The target is a rhodanese domain-containing protein from Bacteroidota.

Target sequence: MNHNPSHHSNSPDITAAELHERLKAGEKLSIIDVREPIEFHTHNVGGENIPLGKLTQEPDELPFDEGEEIILICQAGLRSRTAQQILQQNGYTHTRNLKGGLLALRRLGG

Starting nanobody, numbered sequentially along the chain: QVQLVESGGGLVQAGGSLRLSCAASGSIANVYGIGWYRQAPGKQRELVAAIFRSGWINYADSVKGRFTLSRDNAKNTVYLQMNSLKPEDTAVYYCNVEDLGDYWGQGTQVTVSS

A model of the two together, with the target as the first chain:
């Protein structure tokens, strides 16, 4: 008997394709980019720049509601996966990591 | 330009141990993060463990307490000590540095027999 189609419904990830379409549509998104400031200022897709090191030290100073969808972004998904774990431990229950990071998003639309 | 070579895989019985090495061709002192990933056939590559510039180390829940990531600065090498291995740990293991792009080596095969 099939369980729920659970990976899609319960995935802690957002695909680059989904994020690309939502950004293209002008959707207002809660995004945390956990890269270093120099990386963010060079190229970004918006949101708040909160470097991973700051999240490890001050995880409760976020400008987002604990229940809202928070999209976590870094270059390839490594730092943002760690950020996701930190936020989940601090009560942010709807975090989603950009699978493949900005590199994956860039391939979709440049 | 840093290149990474994985080694240390092999065939081991469940409950056994292996130590994987990720040897870099150059300095990795300024990278933002170094991660070990694994990929079983037909599955997506998944993060296993990572060490960041800050010194913070993160482990996937499935390996926490069994795997230990360490670094040897003199050798520009990162190690993954894998203890209490299970058949579900069977995969090709890769290391990568986030900030140097999409380079993926050939990896090292770990096969855990029941």
């Amino acid at each position: 008997m099939n369980h729920n189609p659970s990976h899609h419904s319960n995935s802690p990830d957002i695909t680059a394709a989904e994020l690309h379409e939502r950004l293209k549509a002008g959707e207002k998104l809660s995004i945390i980019d956990v890269r270093e400031p120099i990386e963010f200022h060079t190229h970004n897709v918006g949101g708040e720049n909160i470097p991973l090191g700051k999240l490890t030290q001050e995880p409760d100073e976020l400008p987002f509601d604990e229940g809202e969808e928070i999209i976590l972004i870094c270059q390839a998904g490594l730092r943002s996966r760690t950020a996701q774990q930190i936020l989940q431990q601090n009560g942010y229950t709807h975090t989603r990591n950009l699978k493949g990071g900005l590199l994956a998003l860039r391939r979709l639309g440049g | 330009q840093v290149q990474l070579v994985e080694s240390g895989g092999g065939l081991v019985q469940a409950g056994g141990s292996l130590r994987l090495s990720c040897a870099a061709s150059g300095s990795i002192a300024n990278v933002y993060g170094i991660g070990w990933y694994r990929q079983a056939p037909g599955k997506q590559r998944e993060l296993v463990a990572a060490i960041f510039r800050s010194g913070w180390i993160n482990y996937a829940d499935s390996v926490k307490g069994r795997f230990t990531l360490s670094r040897d600065n003199a050798k520009n090498t990162v190690y993954l000590q894998m203890n209490s291995l299970k058949p579900e740990d069977t995969a090709v293991y890769y290391c990568n540095v986030e900030d140097l792009g999409d380079y993926w080596g050939q990896g090292t095969q770990v096969t855990v027999s029941s």

All structures and binding effects described here are computed, and none has been measured.

## Mutant 1: E98->Y/D102->L

In the binder's CDR3, E98 hydrogen bonds to the backbone of target Q75, A76 and R79 and forms a salt bridge with R79, while D102 pairs with target R107. Replacing both is predicted to be severely damaging, and no reliable binding pose emerges. Neither tyrosine nor leucine offers a negative charge to the arginines, which is a likely cause, though the two losses cannot be separated.

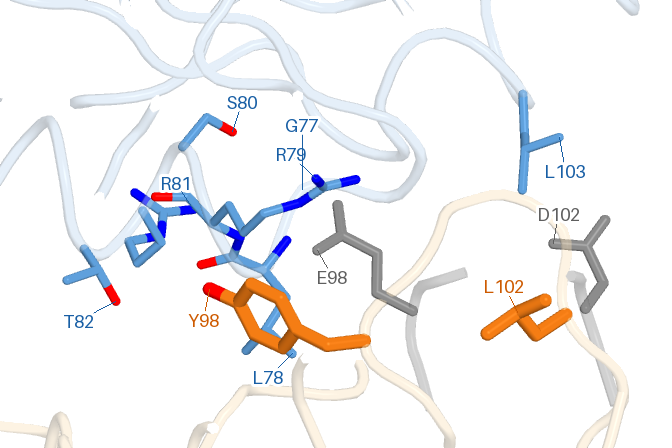
E98->Y/D102->L overlaid on the parent pose near target L78, R79 and L103, with old side chains gray, new ones orange and target residues blue. These views use one predicted model apiece and draw its polar contacts as dashes; some don't hold up in repeat predictions, and the text doesn't count them.

## Mutant 2: Y32->W/F52->W

Y32 in CDR1 rests against target E36, E39 and R79, and F52 in CDR2 sits among target L52, L78, R79 and T82. The double tryptophan is predicted to be very damaging, leaving the complex without a dependable model. Both positions stay aromatic, so size or shape is the suspect, perhaps mainly at the more enclosed position 52.

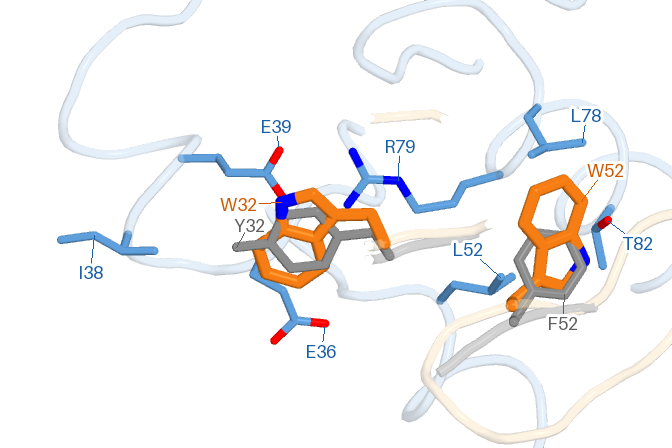
Y32->W/F52->W overlaid on the parent pose, with target E36, E39, L52, L78, R79 and T82.

## Mutant 3: V31->A/Y32->V

Both CDR1 residues shrink. V31 has no lasting contact with the target, whereas Y32 covers target E36, E39 and R79. This pair is predicted to be damaging, and the binder's placement becomes uncertain. Valine is probably too short to reach the charged side chains that the ring lies against, although V31 could also matter for loop shape.

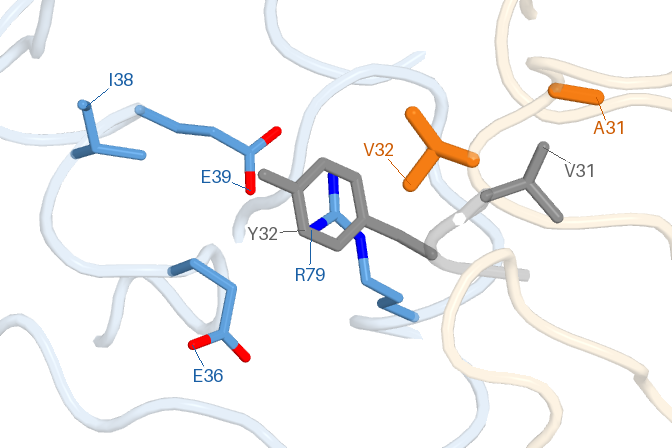
V31->A/Y32->V beside target E36, E39 and R79.

## Mutant 4: N58->H/D102->G

N58 in CDR2 hydrogen bonds to target T82 and Q85, and D102 in CDR3 has its salt bridge to target R107. The combination is predicted to be advantageous and becomes the parent sequence.

H58 still lies against T82 and keeps the bond to Q85, G102 makes no regular contact, and the binder's framework Y37 now reaches target L78. Histidine may suit this helix face by combining a flat ring with hydrogen bonding, but either substitution could be responsible. The R107 salt bridge appears dispensable, which points toward E98 in mutant 1.

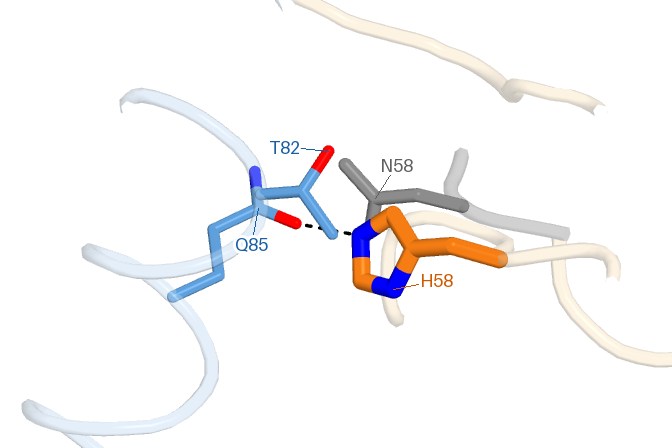
N58->H next to target T82 and Q85.

## Mutant 5: G35->I/Y103->W

G35, at the end of CDR1, only grazes target L78, and the binder's Y103 in CDR3 makes no persistent contact. The prediction is that this mutant is highly damaging, with no credible docked structure. Glycine may leave room that L78 needs and that isoleucine would fill, though an effect of W103 cannot be excluded.

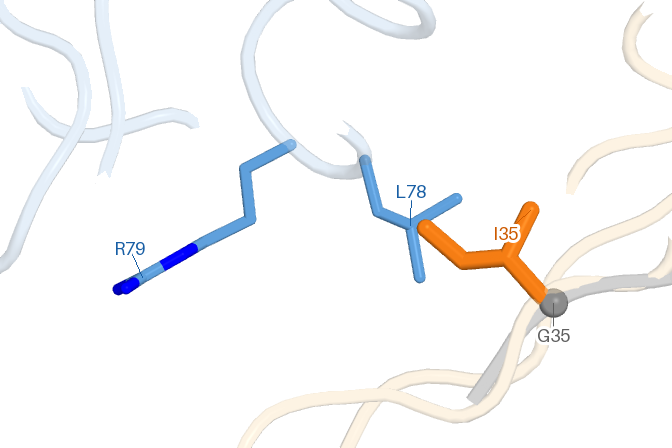
G35->I overlaid on the parent pose near target L78 and R79.

## Mutant 6: I34->V/L100->D

I34 in CDR1 is at the edge of contact with target L78, and L100 in CDR3 has no stable partner on the target. Together the substitutions are predicted to be advantageous, so both enter the parent sequence.

V34 remains marginal, while D100 lies against target K99. Binder Y32 gains a hydrogen bond to target E39, and binder D99 meets target G77 and bonds backbone to backbone with A76. In exchange, binder E98 loses its bonds to Q75 and A76, and Y37 leaves L78. An acid plausibly suits this basic area better than an unused leucine, but its effect is not isolated from that of V34.

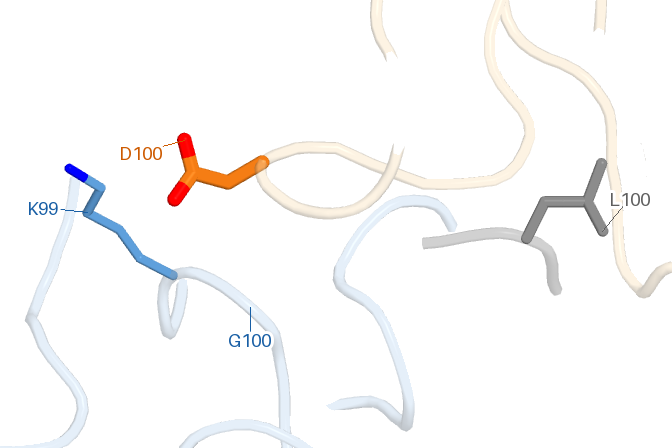
L100->D near target K99 and G100, with the old binder overlaid on the new pose.

## Mutant 7: F52->V/D99->I

F52 in CDR2 contacts target L52, L78, R79 and T82. D99 in CDR3 now forms a salt bridge with target R81 and hydrogen bonds to N97 and the A76 backbone. Swapping both for branched aliphatic residues is predicted to be severely damaging, and the pose can no longer be trusted. Valine would underfill the phenylalanine's site and isoleucine cannot pair with arginine, so either might account for it.

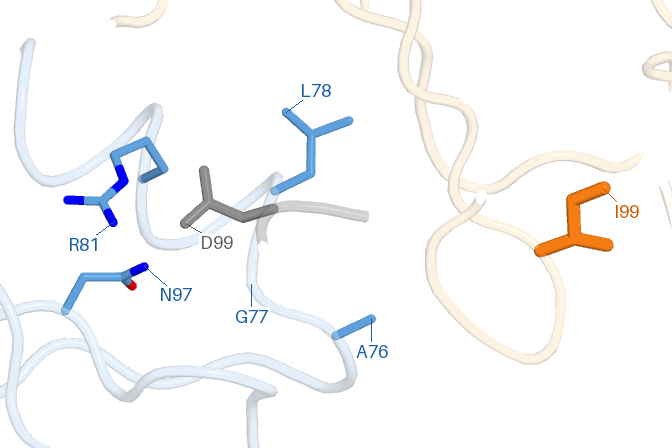
D99->I overlaid on the parent pose among target A76, G77, R81 and N97.

## Mutant 8: A50->V/F52->L

In CDR2, A50 brushes target L78 and T82, right beside the patch that F52 occupies. Conservative as the substitutions are, they are predicted to be very damaging and yield no convincing complex. Hydrophobicity alone seems insufficient here: leucine lacks the flat ring, and valine may crowd L78.

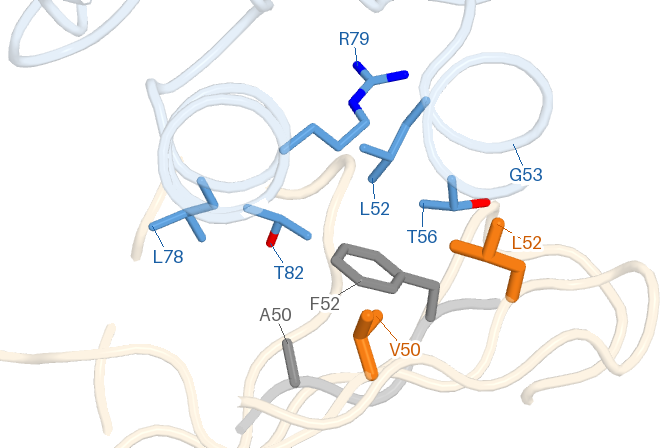
A50->V/F52->L facing target L52, L78, R79 and T82.

## Mutant 9: E98->R/D99->N

In this parent's CDR3, E98 only rests on target A76, while D99 holds the salt bridge to target R81. A strongly damaging effect is predicted, with no well-defined binding mode. The loop loses both acids and gains a positive charge near target R79 and R81, so repulsion is a reasonable explanation.

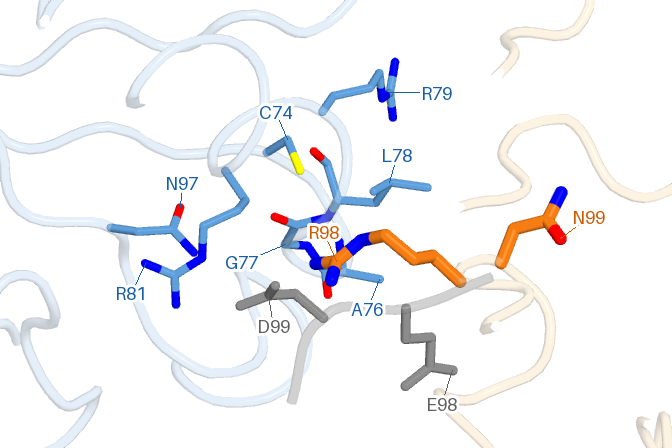
E98->R/D99->N overlaid on the parent pose near target A76, R79 and R81.

## Mutant 10: W56->D/H58->N

W56 in CDR2 lies across target T56 and T82, and nearby H58 touches T82 and hydrogen bonds to Q85. This mutant is predicted to be damaging, although it still docks. N58 reproduces the histidine's contacts, but D56 only skims target G53. The lost tryptophan surface is therefore the likelier cause.

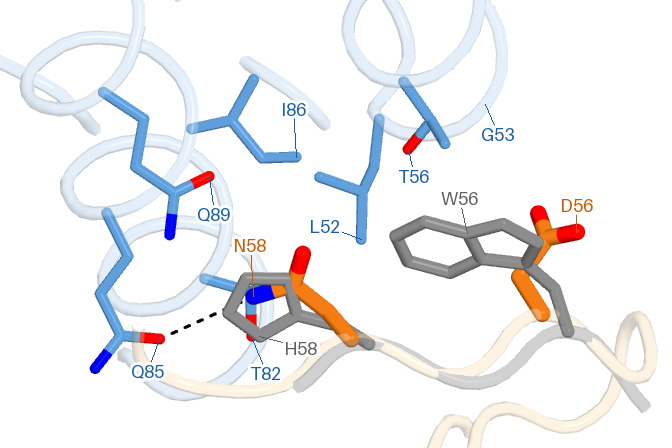
W56->D/H58->N opposite target G53, T56, T82 and Q85.

## Mutant 11: S54->D/G102->D

Neither S54 in CDR2 nor G102 in CDR3 has a consistent target contact. Putting aspartate at both is predicted to be advantageous, and this becomes the parent sequence.

D54 still has no steady partner, and the restored D102 settles against target A76 instead of R107. Binder E98 recovers its bonds to the Q75 and A76 backbone and Y37 returns to target L78, while binder L47 leaves L78 and D99 gives up A76 and G77. Extra negative charge may favor this arginine-rich surface, or CDR3 may simply seat better. The contacts do not tell these apart.

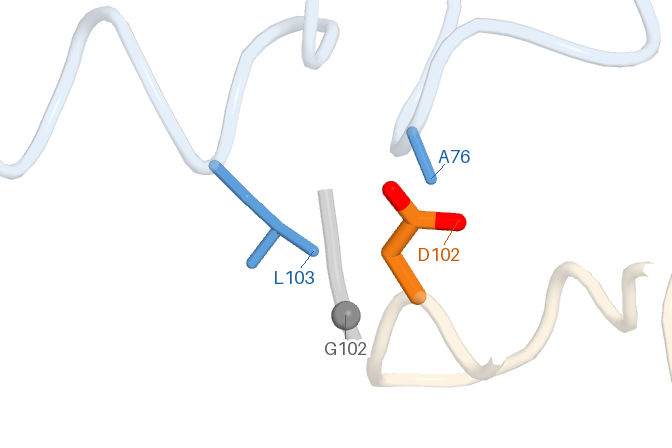
G102->D near target A76 and L103, with the old binder overlaid on the new pose.

## Mutant 12: Y32->W/D100->N

Y32 in CDR1 hydrogen bonds to target E39 and leans on R79, and D100 in CDR3 has a backbone hydrogen bond with target Q75. The change is predicted to be tolerated, without a clear gain, so the parent sequence stays.

W32 also bonds to E39, keeps R79 and extends to E36, while N100 preserves the Q75 bond. Position 32 seems to accept either large aromatic donor, which implicates F52->W in mutant 2, albeit in a different background.

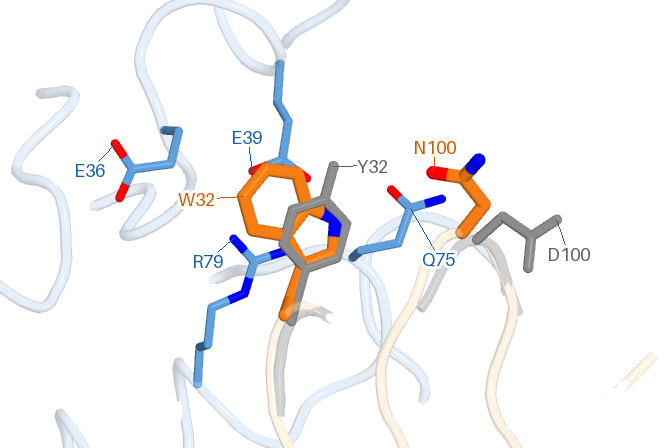
Y32->W/D100->N with target E36, E39, Q75 and R79.

## Mutant 13: A50->Q/D100->S

A50 in CDR2 makes only glancing contact with target L78 and T82, and D100 in CDR3 bonds to target Q75. These substitutions are predicted to be highly damaging, and no reliable pose is found. Since position 100 has just accepted a neutral residue, the stronger suspect is a long, polar glutamine pushed against L78.

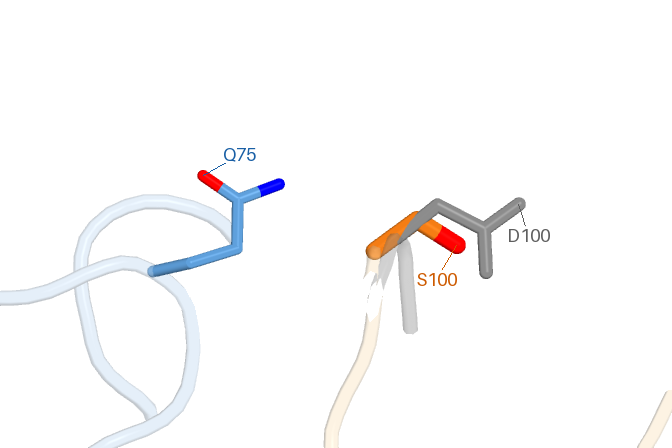
D100->S overlaid on the parent pose beside target Q75.

## Mutant 14: G35->E/E98->D

G35 in CDR1 sits just off target L78. E98 in CDR3 now hydrogen bonds to the backbone of target Q75, A76, L78 and R79, besides pairing with the R79 side chain. The result is predicted to be severely damaging, with the binding geometry unresolved. Aspartate keeps the charge but may fall short of that loop, and E35 would put a charge against a leucine.

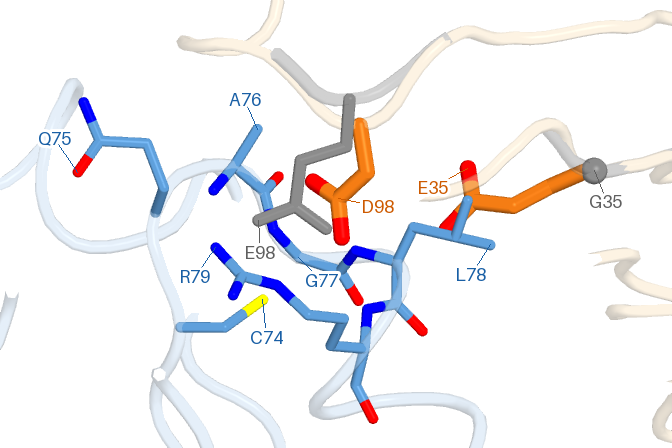
G35->E/E98->D overlaid on the parent pose at the target segment from C74 to R79.

## Mutant 15: G35->S/D99->L

Both old residues are marginal contacts in this parent, G35 in CDR1 with target L78 and D99 in CDR3 with target Q75. The mutant is predicted to be very damaging and has no trustworthy pose. Direct contacts do little to explain this. Even serine may be too large at 35, or D99 may help shape CDR3.

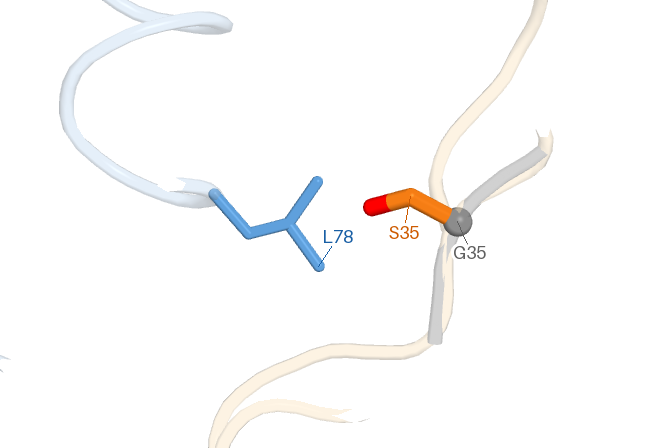
G35->S overlaid on the parent pose next to target L78.

## Mutant 16: Y32->W/H58->N

Y32 in CDR1 contacts target E39 and R79, and H58 in CDR2 contacts target T82 and Q85. This pairing is predicted to be tolerated, about level with the parent sequence, which is retained.

W32 again bonds to E39 and adds E36, N58 matches the histidine's contacts, and the binder's framework L47 regains target L78. Asparagine and histidine look broadly interchangeable here, supporting W56->D as the main problem in mutant 10.

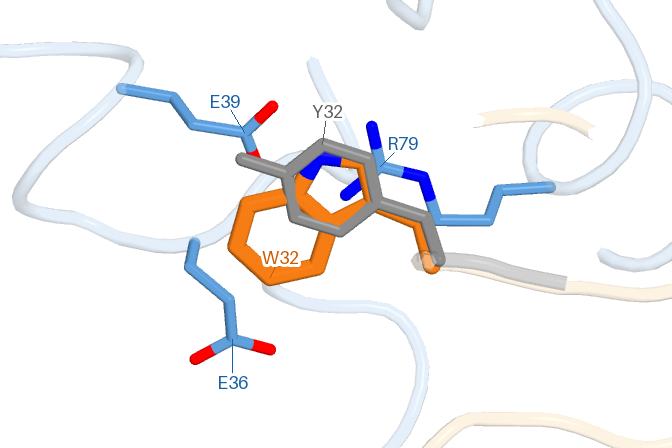
Y32->W against target E36, E39 and R79.

## Mutant 17: Y32->G/F52->Y

Y32 in CDR1 bonds to target E39, F52 in CDR2 meets target L52, L78 and T82, and both touch R79. The predicted effect is strongly damaging, with no dependable docking. Glycine removes the ring at 32 altogether, and tyrosine may bury a hydroxyl near the leucines. Either could be enough.

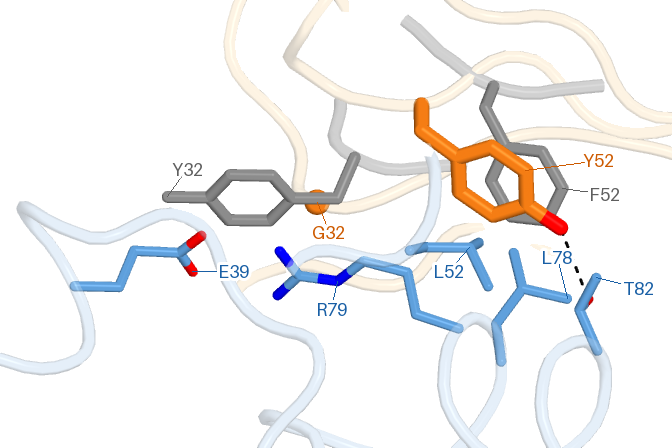
Y32->G/F52->Y among target E39, L52, L78, R79 and T82.

## Mutant 18: F52->S/G101->F

F52 in CDR2 fills the site between target L52, L78, R79 and T82, while G101 in CDR3 just skirts target A76 and L103. This too is predicted to be severely damaging, and the binder has no clear placement. Serine would leave the hydrophobic patch uncovered, and phenylalanine at 101 may clash or distort a turn that relies on glycine.

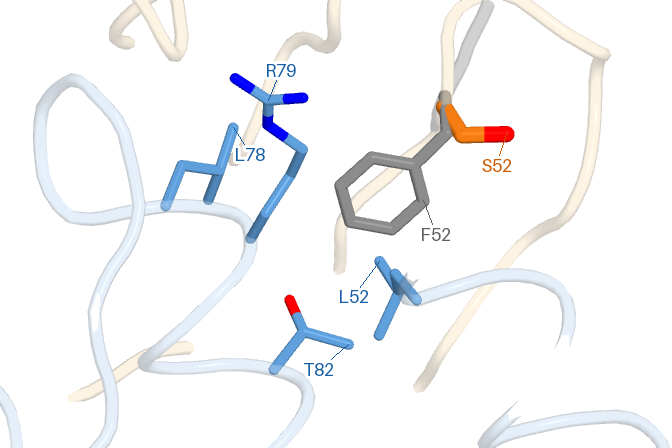
F52->S overlaid on the parent pose, with target L52, L78, R79 and T82.

## What this target wants

The best design is mutant 11, which carries I34->V/S54->D/N58->H/L100->D and is predicted to be much more favorable than the start, with a confidently modelled interface.

Final sequence: QVQLVESGGGLVQAGGSLRLSCAASGSIANVYGVGWYRQAPGKQRELVAAIFRDGWIHYADSVKGRFTLSRDNAKNTVYLQMNSLKPEDTAVYYCNVEDDGDYWGQGTQVTVSS

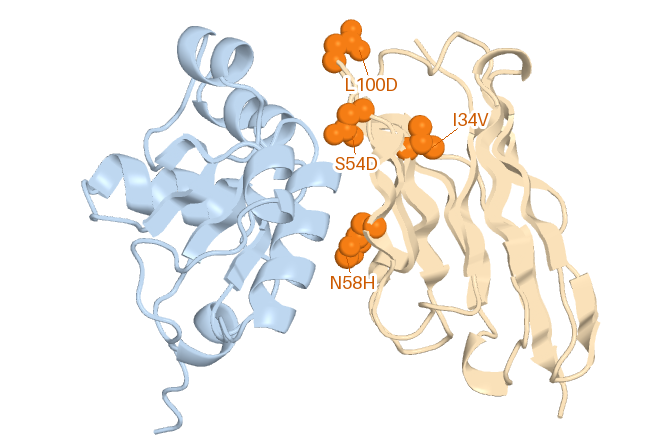
The whole final complex, with the target pale blue, the binder pale orange and side chains that differ from the start as orange spheres.

The predictions favor phenylalanine at binder position 52, against target L52, L78, R79 and T82, and glutamate at 98, reaching the target's Q75 to R79 backbone and the charge of R79. Every mutant that alters either is predicted to be severely damaging, though each also carries a second substitution.

Around these, they favor tyrosine or tryptophan at 32 to bond with target E39, tryptophan at 56 over target T56 and T82, and histidine or asparagine at 58 for target Q85. An acidic CDR3 fares well, although position 100 also accepts asparagine. The binder's framework adds Y37 on target L78, L47 on R81, T82 and Q85, and D61 bonded to Q89, none of which is varied.

On the same paired evidence, the predictions argue against enlarging the binder's G35, A50 or G101, shrinking the aromatics at 32, 52 and 56, replacing D99, or putting a positive charge at 98 opposite the target's arginines.